Designing a minibinder against a PqqD family protein

An arginine projects from a valine-rich stretch of strand on the target, a PqqD family protein from Eubacteriales. The sequence used may represent a single domain.

Target: MKYKIKEGFVVRTVAAQTVAVPVGKRTTELHGVITLNESGCILWKALEKGMDIEQLTALLVEQYEVEPDQAKKDVENFLESLREQKVLL

Starting binder, 89 residues: PNIRYLLALKIVLRRMGLPKEGIREALSKLRPVPDADEYEVAFESDGITKYALLFIDDDGNVFVIVVMNDDGPVRAEFNPVSDEEILSQ

Backbone model:
Amino acid sequence: MKYKIKEGFVVRTVAAQTVAVPVGKRTTELHGVITLNESGCILWKALEKGMDIEQLTALLVEQYEVEPDQAKKDVENFLESLREQKVLL
Amino acid sequence: PNIRYLLALKIVLRRMGLPKEGIREALSKLRPVPDADEYEVAFESDGITKYALLFIDDDGNVFVIVVMNDDGPVRAEFNPVSDEEILSQ
Repeated sequence: MKYKIKEGFVVRTVAAQTVAVPVGKRTTELHGVITLNESGCILWKALEKGMDIEQLTALLVEQYEVEPDQAKKDVENFLESLREQKVLL
Repeated sequence: PNIRYLLALKIVLRRMGLPKEGIREALSKLRPVPDADEYEVAFESDGITKYALLFIDDDGNVFVIVVMNDDGPVRAEFNPVSDEEILSQ
């Protein structure tokens, strides 16, 4: 199953903190910004194109040399957070 | 800076409860972000340094994203200011 971010976000960095900000129609559906750490930025950009859990996990494993099982947990936690914030298609 | 950015920042800082002198100082220190039609400023609130990033969407709404880092995780607050709110000033 592929996951994809809804349209209507801009990503900005301020004081070394990166956030995804809802704009346009997203402002009526969402009540805050999504803070993104370094790995979150990588996953967010990939999700703008659409990817499944295996692809997202591979991105983290390649970038961070972490165990695949841990990377998968991190991806699943990130996706669940995004789902709760209603930012996934 | 575009007057809309100044008015939007003023609105948000008043909502946060900053005293008039603090608001005036923040407005005077508002600076452009390189390579973007955006502005930023650092200001003091609740005994800590906070950072505001301001940008405008296609509909004329100004977004004031306030970022802070105290002893916990970095937090960001979403403060959209509609074109209508700005014009009512």

All structures and binding outcomes here came from prediction, and none from measurement. Each design placed substitutions in the incumbent, the best binder so far, and was compared with it. The starting binder could not be placed on the target with confidence.

1. The first design combined p.Asp57Pro and p.Phe63Leu, in the binder's second and third strands, and was predicted to bind about as well as the start. Neither version had a reliable pose, so contacts offered no explanation. The start remained the incumbent.

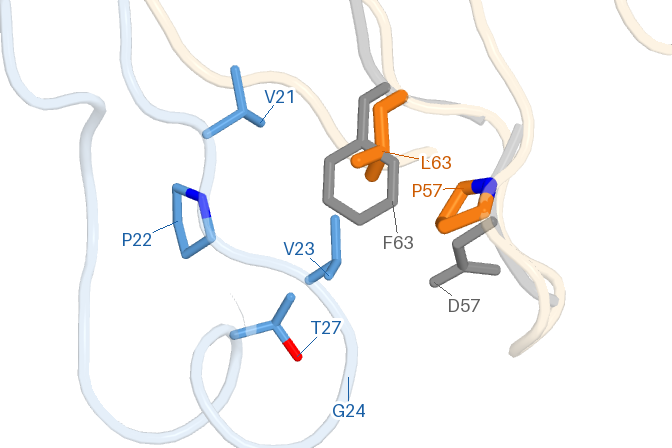
p.Asp57Pro and p.Phe63Leu near target Val21, Val23 and Gly24, with old side chains gray, new ones orange and target residues blue. These views use one predicted model apiece and draw its polar contacts as dashes; the text goes by what most predictions agree on, which may be fewer bonds.

2. With p.Glu38Asn in a loop and p.Ile65Met in the third strand, the binder was predicted to bind more weakly. Its placement stayed uncertain, leaving the cause unknown, and both substitutions were dropped.

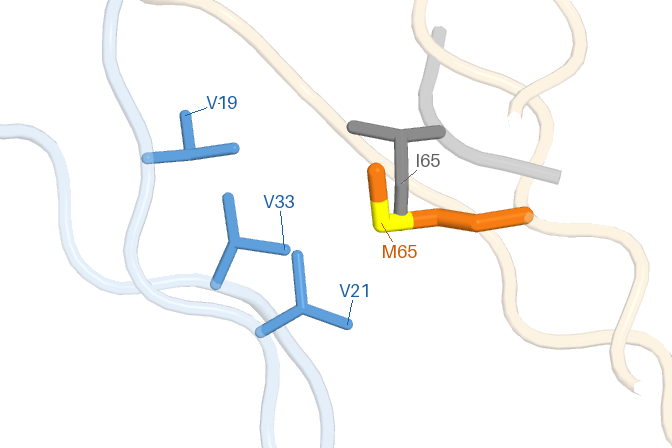
p.Ile65Met with target Val19, Val21 and Val33.

3. On its own, p.Glu38Gln gave a predicted gain and became the incumbent. A credible pose emerged, in which the loop glutamine hydrogen-bonded to target Arg12 and the backbone of target Thr13. An amide can both donate and accept hydrogen bonds, which may have helped, although the start supplied no pose for comparison.

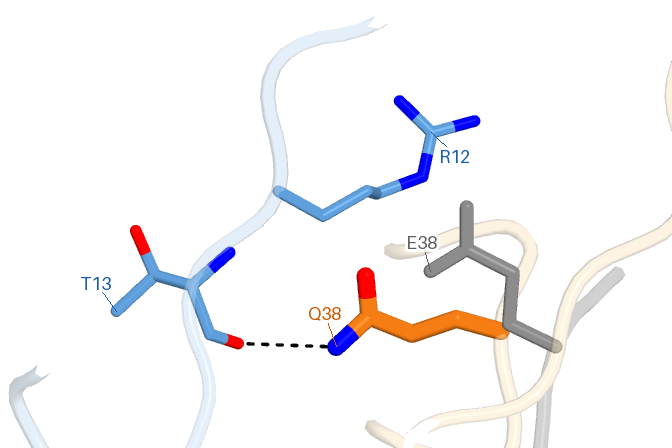
p.Glu38Gln with target Arg12 and Thr13.

4. The pair p.Asp57Thr and p.Phe78Lys was predicted to bind worse and was discarded. Binder Asp57 had rested against target Val23, while Phe78, in the fourth strand, had covered target Val21, Pro22, His31, Gly32 and Val33. The new pose was unreliable. A charged lysine probably suited that largely nonpolar patch poorly, but its effect was not isolated.

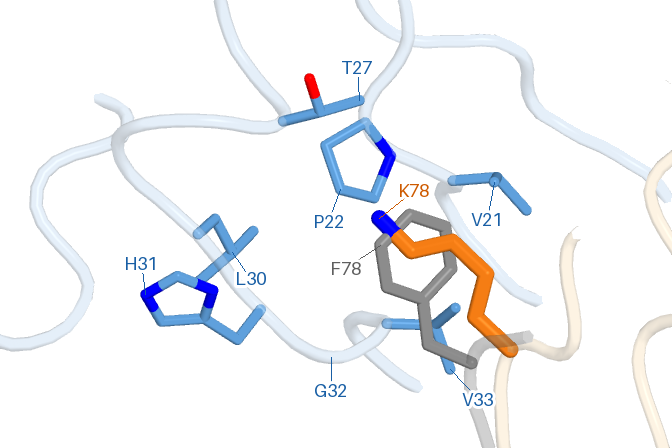
p.Phe78Lys with target Val21, Pro22, His31, Gly32 and Val33.

5. The substitution p.Phe55Trp brought a predicted loss. From the second strand, binder Phe55 had lain against target Val10, Arg12, Val21 and Val23; with tryptophan, no dependable pose remained. The larger ring may not have fitted among these neighbours, and phenylalanine stayed.

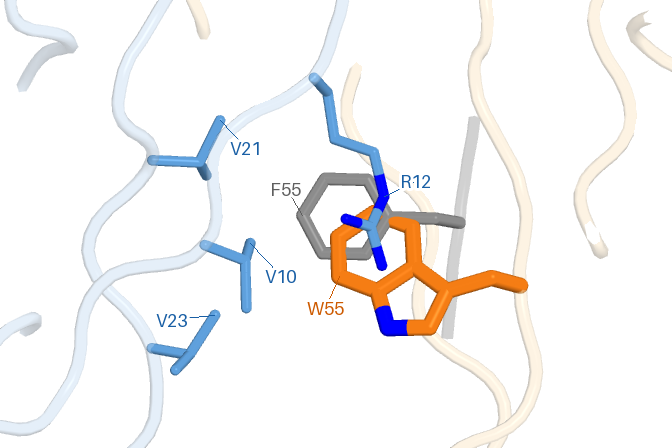
p.Phe55Trp with target Val10, Arg12, Val21 and Val23.

6. A design carrying p.Asp57Ala and p.Asp59Asn was predicted to bind far more weakly and was set aside. Binder Asp57 had contacted target Val23, and the loop residue Asp59 had only grazed target Gly24. Two negative charges were removed and the pose became uncertain, but such modest contacts did not explain so large a loss.

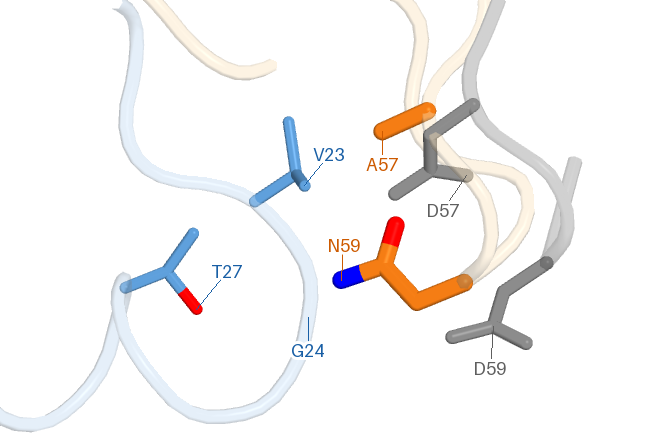
p.Asp57Ala and p.Asp59Asn, overlaid on the earlier pose, with target Val23, Gly24 and Thr27.

7. Together, p.Val74Ile and p.Phe78Ile produced a large predicted loss, and neither was kept. Binder Val74 had leaned from its loop onto target Gln17, and Phe78 had spanned its broad patch. The variant could not be positioned reliably. Isoleucine is hydrophobic but lacks a flat ring, so shape at position 78 may have mattered, though the change at 74 could also have contributed.

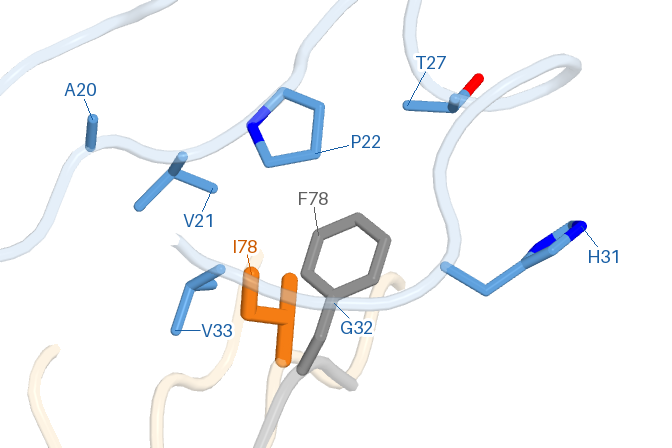
p.Phe78Ile, overlaid on the earlier pose, with target Val21, Pro22, His31 and Val33.

8. Predicted binding was essentially unchanged by p.Gln38Asp. The aspartate lay against target Arg12 and formed a salt bridge with it, replacing the glutamine's two hydrogen bonds, while binder Glu40 lost contact with target Val14. These changes plausibly offset one another. The incumbent kept Gln38.

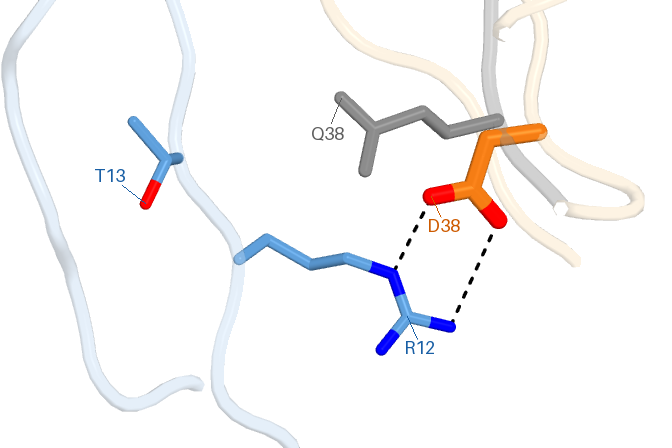
p.Gln38Asp with target Arg12 and Thr13.

9. Shortening an acid in the first strand, p.Glu40Asp, left predicted binding about level. Either side chain reached target Val14, suggesting that length mattered little here, although binder Phe78 lost contact with target Gly32. The substitution was not adopted.

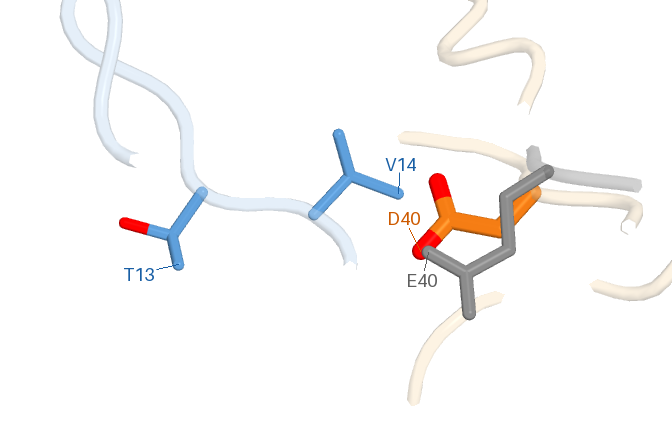
p.Glu40Asp with target Thr13 and Val14.

10. Tested alone, p.Phe63Leu was predicted to bind more tightly and was carried forward. The phenylalanine had touched target Val23 and Thr27; leucine retained only Val23, and the pose shifted. Binder Val64 and Val66 reached target Val21, and binder Glu40 formed a salt bridge with target Arg12. In exchange, binder Gln38, Glu40 and Asp57 lost their contacts with target Thr13, Val14 and Val23, respectively. The smaller side chain may have let the sheet settle better. In design 1, the accompanying proline or the absence of Gln38 could have hidden this benefit.

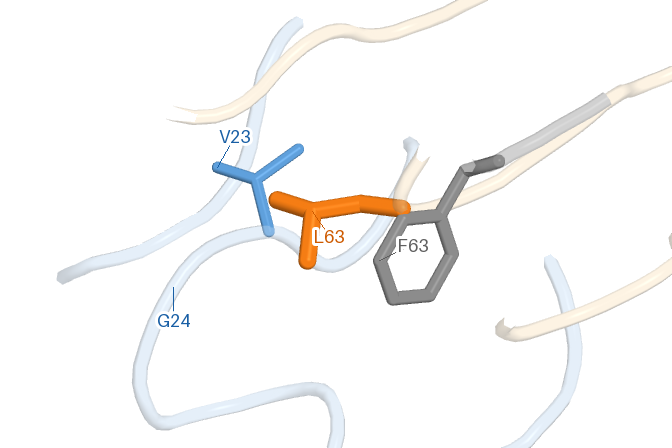
p.Phe63Leu, with the old binder overlaid on the new pose, beside target Val23 and Gly24.

11. The combination of p.Asn69Lys and p.Ala76Ile was predicted to bind better and became the incumbent. In a binder loop, Asn69 had just brushed target Ala15 and Gln17, whereas lysine lay against Ala15 and hydrogen-bonded to its backbone. In the fourth strand, Ala76 had scarcely reached target Val33, whereas isoleucine met both Val33 and Gln17. Longer side chains apparently filled gaps, though neither could be credited alone.

The pose moved again. Binder Asp57 regained target Val23 and hydrogen-bonded to the target's Gly24 backbone, and binder Ile65 met target Val21. The Glu40 salt bridge disappeared, as did the contacts of binder Tyr51 with target Val14 and binder Val64 with target Val21.

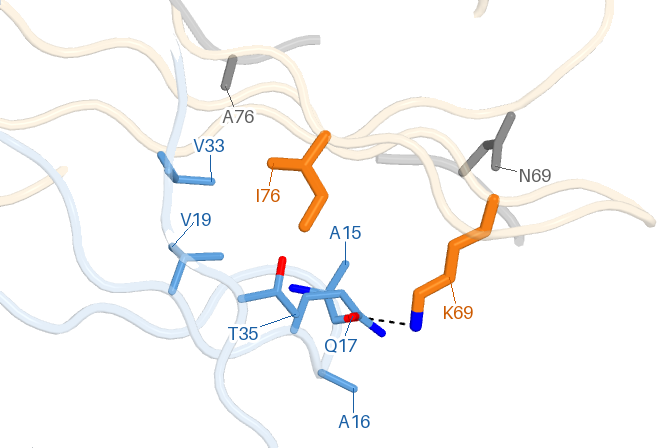
p.Asn69Lys and p.Ala76Ile, with the old binder overlaid on the new pose, beside target Ala15, Gln17 and Val33.

12. Introducing p.Gln38Glu with p.Phe78Tyr yielded a predicted gain, and both were retained. Glutamate packed against target Arg12 and replaced a hydrogen bond to it with a salt bridge. Tyrosine preserved the phenylalanine's contacts and added a hydrogen bond to the backbone of target Pro22. Either could have helped. Since glutamine had beaten glutamate in design 3, the preference at position 38 may have depended on the rest of the interface.

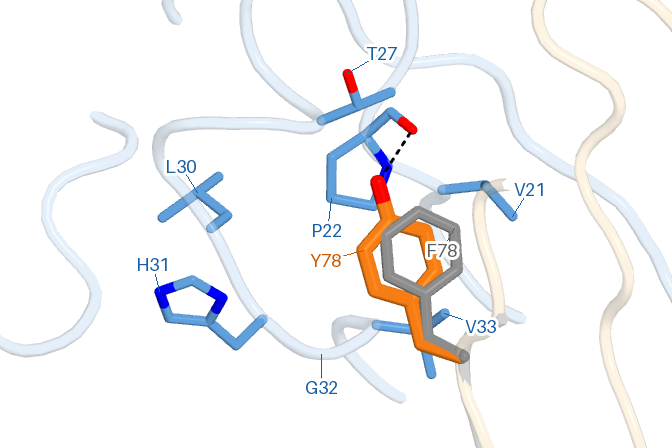
p.Phe78Tyr with target Val21, Pro22, His31, Gly32 and Val33.

13. With p.Val74Leu and p.Tyr78Phe, the design was predicted to bind more weakly, so the incumbent stood. Leucine touched target Gln17 as valine had. Phenylalanine kept the ring contacts and added target Thr27 but lost the bond to target Pro22, while binder Leu63 slipped off target Val21. This was consistent with a useful tyrosine hydroxyl, without isolating it.

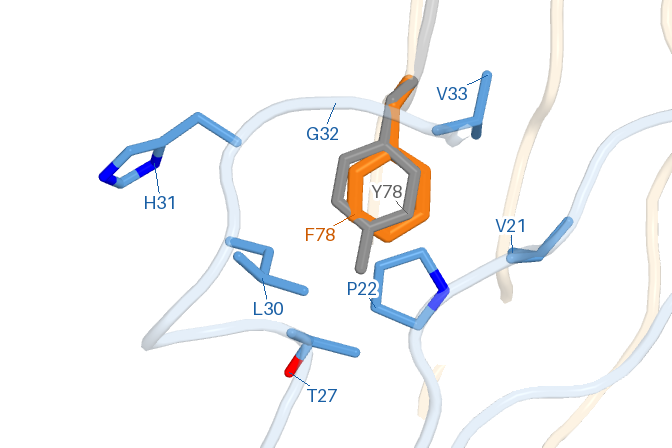
p.Tyr78Phe with target Val21, Pro22, Thr27 and Val33.

14. The substitutions p.Leu63Thr and p.Tyr78Asn were predicted to bind far worse and were dropped. Binder Leu63 had covered target Val21 and Val23, but threonine only skimmed Val21. Asparagine kept just target Gly32 and Val33, with no bond to Pro22. Binder Ile76 gained target Val19, but binder Asp57 lost its backbone hydrogen bond and Pro80 left target Thr27. Small polar side chains probably covered this nonpolar surface too poorly.

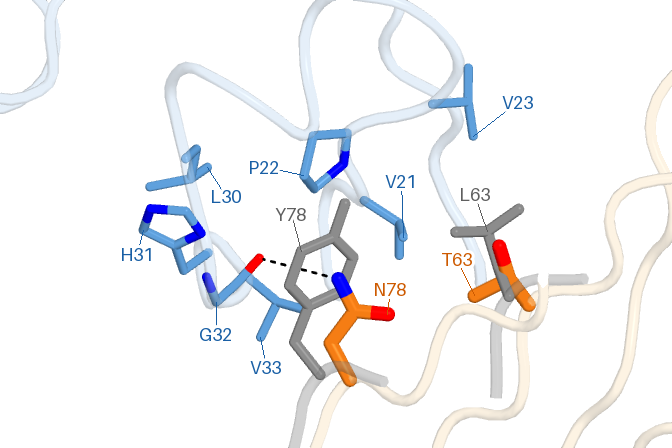
p.Leu63Thr and p.Tyr78Asn with target Val21, Val23, Gly32 and Val33.

15. A large predicted loss followed p.Glu38Ile with p.Phe55Leu, and the design went no further. No trustworthy pose remained. Isoleucine could not reproduce the salt bridge to target Arg12, and leucine offered less surface than the ring that had met that arginine and three target valines. Either change, or both, may have been responsible.

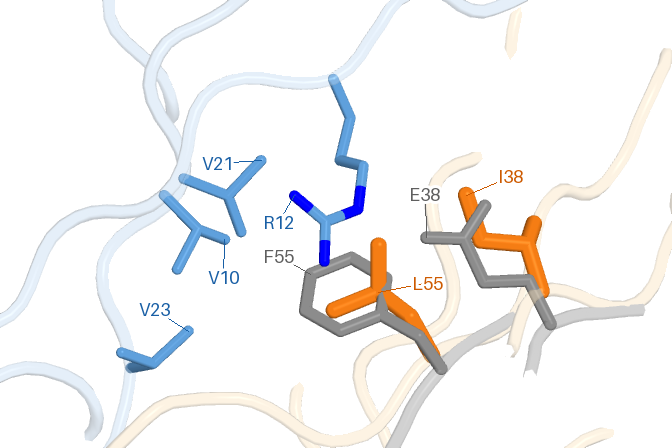
p.Glu38Ile and p.Phe55Leu, overlaid on the earlier pose, with target Val10, Arg12, Val21 and Val23.

16. The design with p.Leu53Gln and p.Pro80Lys was predicted to bind much more weakly and was not kept. In the second strand, binder Leu53 had contacted target Arg12 and Val14; glutamine kept only Val14. In the fourth, lysine preserved proline's contact with target Thr27 and added a hydrogen bond to it, while binder Leu63 lost target Val21. The new bond seemingly could not compensate for poorer nonpolar packing or the loss of proline's rigidity.

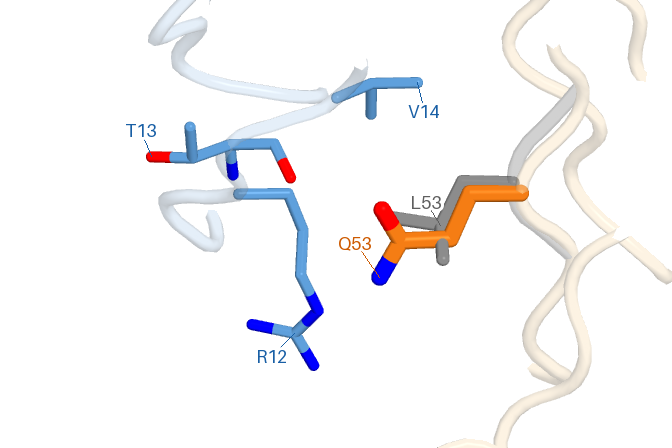
p.Leu53Gln with target Arg12, Thr13 and Val14.

17. By itself, p.Tyr78Met caused a large predicted loss, and tyrosine stayed. Methionine held target Val21, Pro22 and Val33 but gave up His31, Gly32 and the backbone hydrogen bond. Binder Ile76 gained target Val19, yet binder Phe55, Asp57 and Leu63 each lost an interaction. A flexible hydrophobic chain apparently could not replace a ring that also steadied neighbouring contacts.

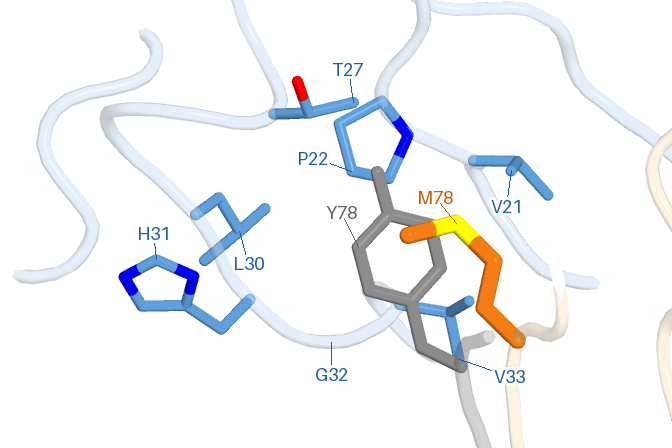
p.Tyr78Met with target Val21, Pro22, His31, Gly32 and Val33.

Design 12 was the best overall, with a confidently modelled interface and far tighter predicted binding than the start. It carried p.Phe63Leu, p.Asn69Lys, p.Ala76Ile and p.Phe78Tyr; position 38 had returned to glutamate.

Final binder: PNIRYLLALKIVLRRMGLPKEGIREALSKLRPVPDADEYEVAFESDGITKYALLFIDDDGNVLVIVVMKDDGPVRIEYNPVSDEEILSQ

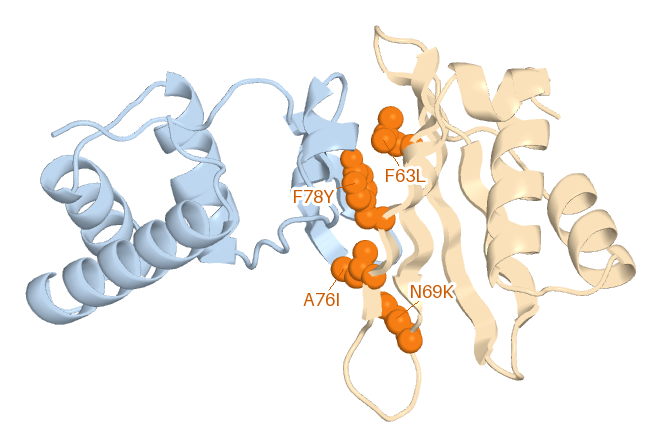
The final complex, with the target pale blue, the binder pale orange and side chains differing from the start as orange spheres.

The predictions favored a largely hydrophobic binder sheet laid over the target's valines. Position 78 needed an aromatic ring across target Val21, Pro22 and His31 to Val33, with tyrosine also bonding to the Pro22 backbone. Position 55 favored phenylalanine, and 63 favored leucine beside target Val21 and Val23. Binder Leu53, Ile65 and Val67 covered target Val14, while Val74 and Ile76 met target Gln17, and Pro80 met target Thr27.

Polar contacts completed the favored interface: glutamate or glutamine at binder position 38 facing target Arg12, Asp57 at the target's Gly24 backbone, and Lys69 at its Ala15 backbone. The predictions argued most directly against tryptophan at 55 and methionine at 78. Paired substitutions also cautioned against other nonaromatic residues at 78, leucine at 55, isoleucine at 38, polar residues at 53 or 63, and removing the acids at 57 and 59.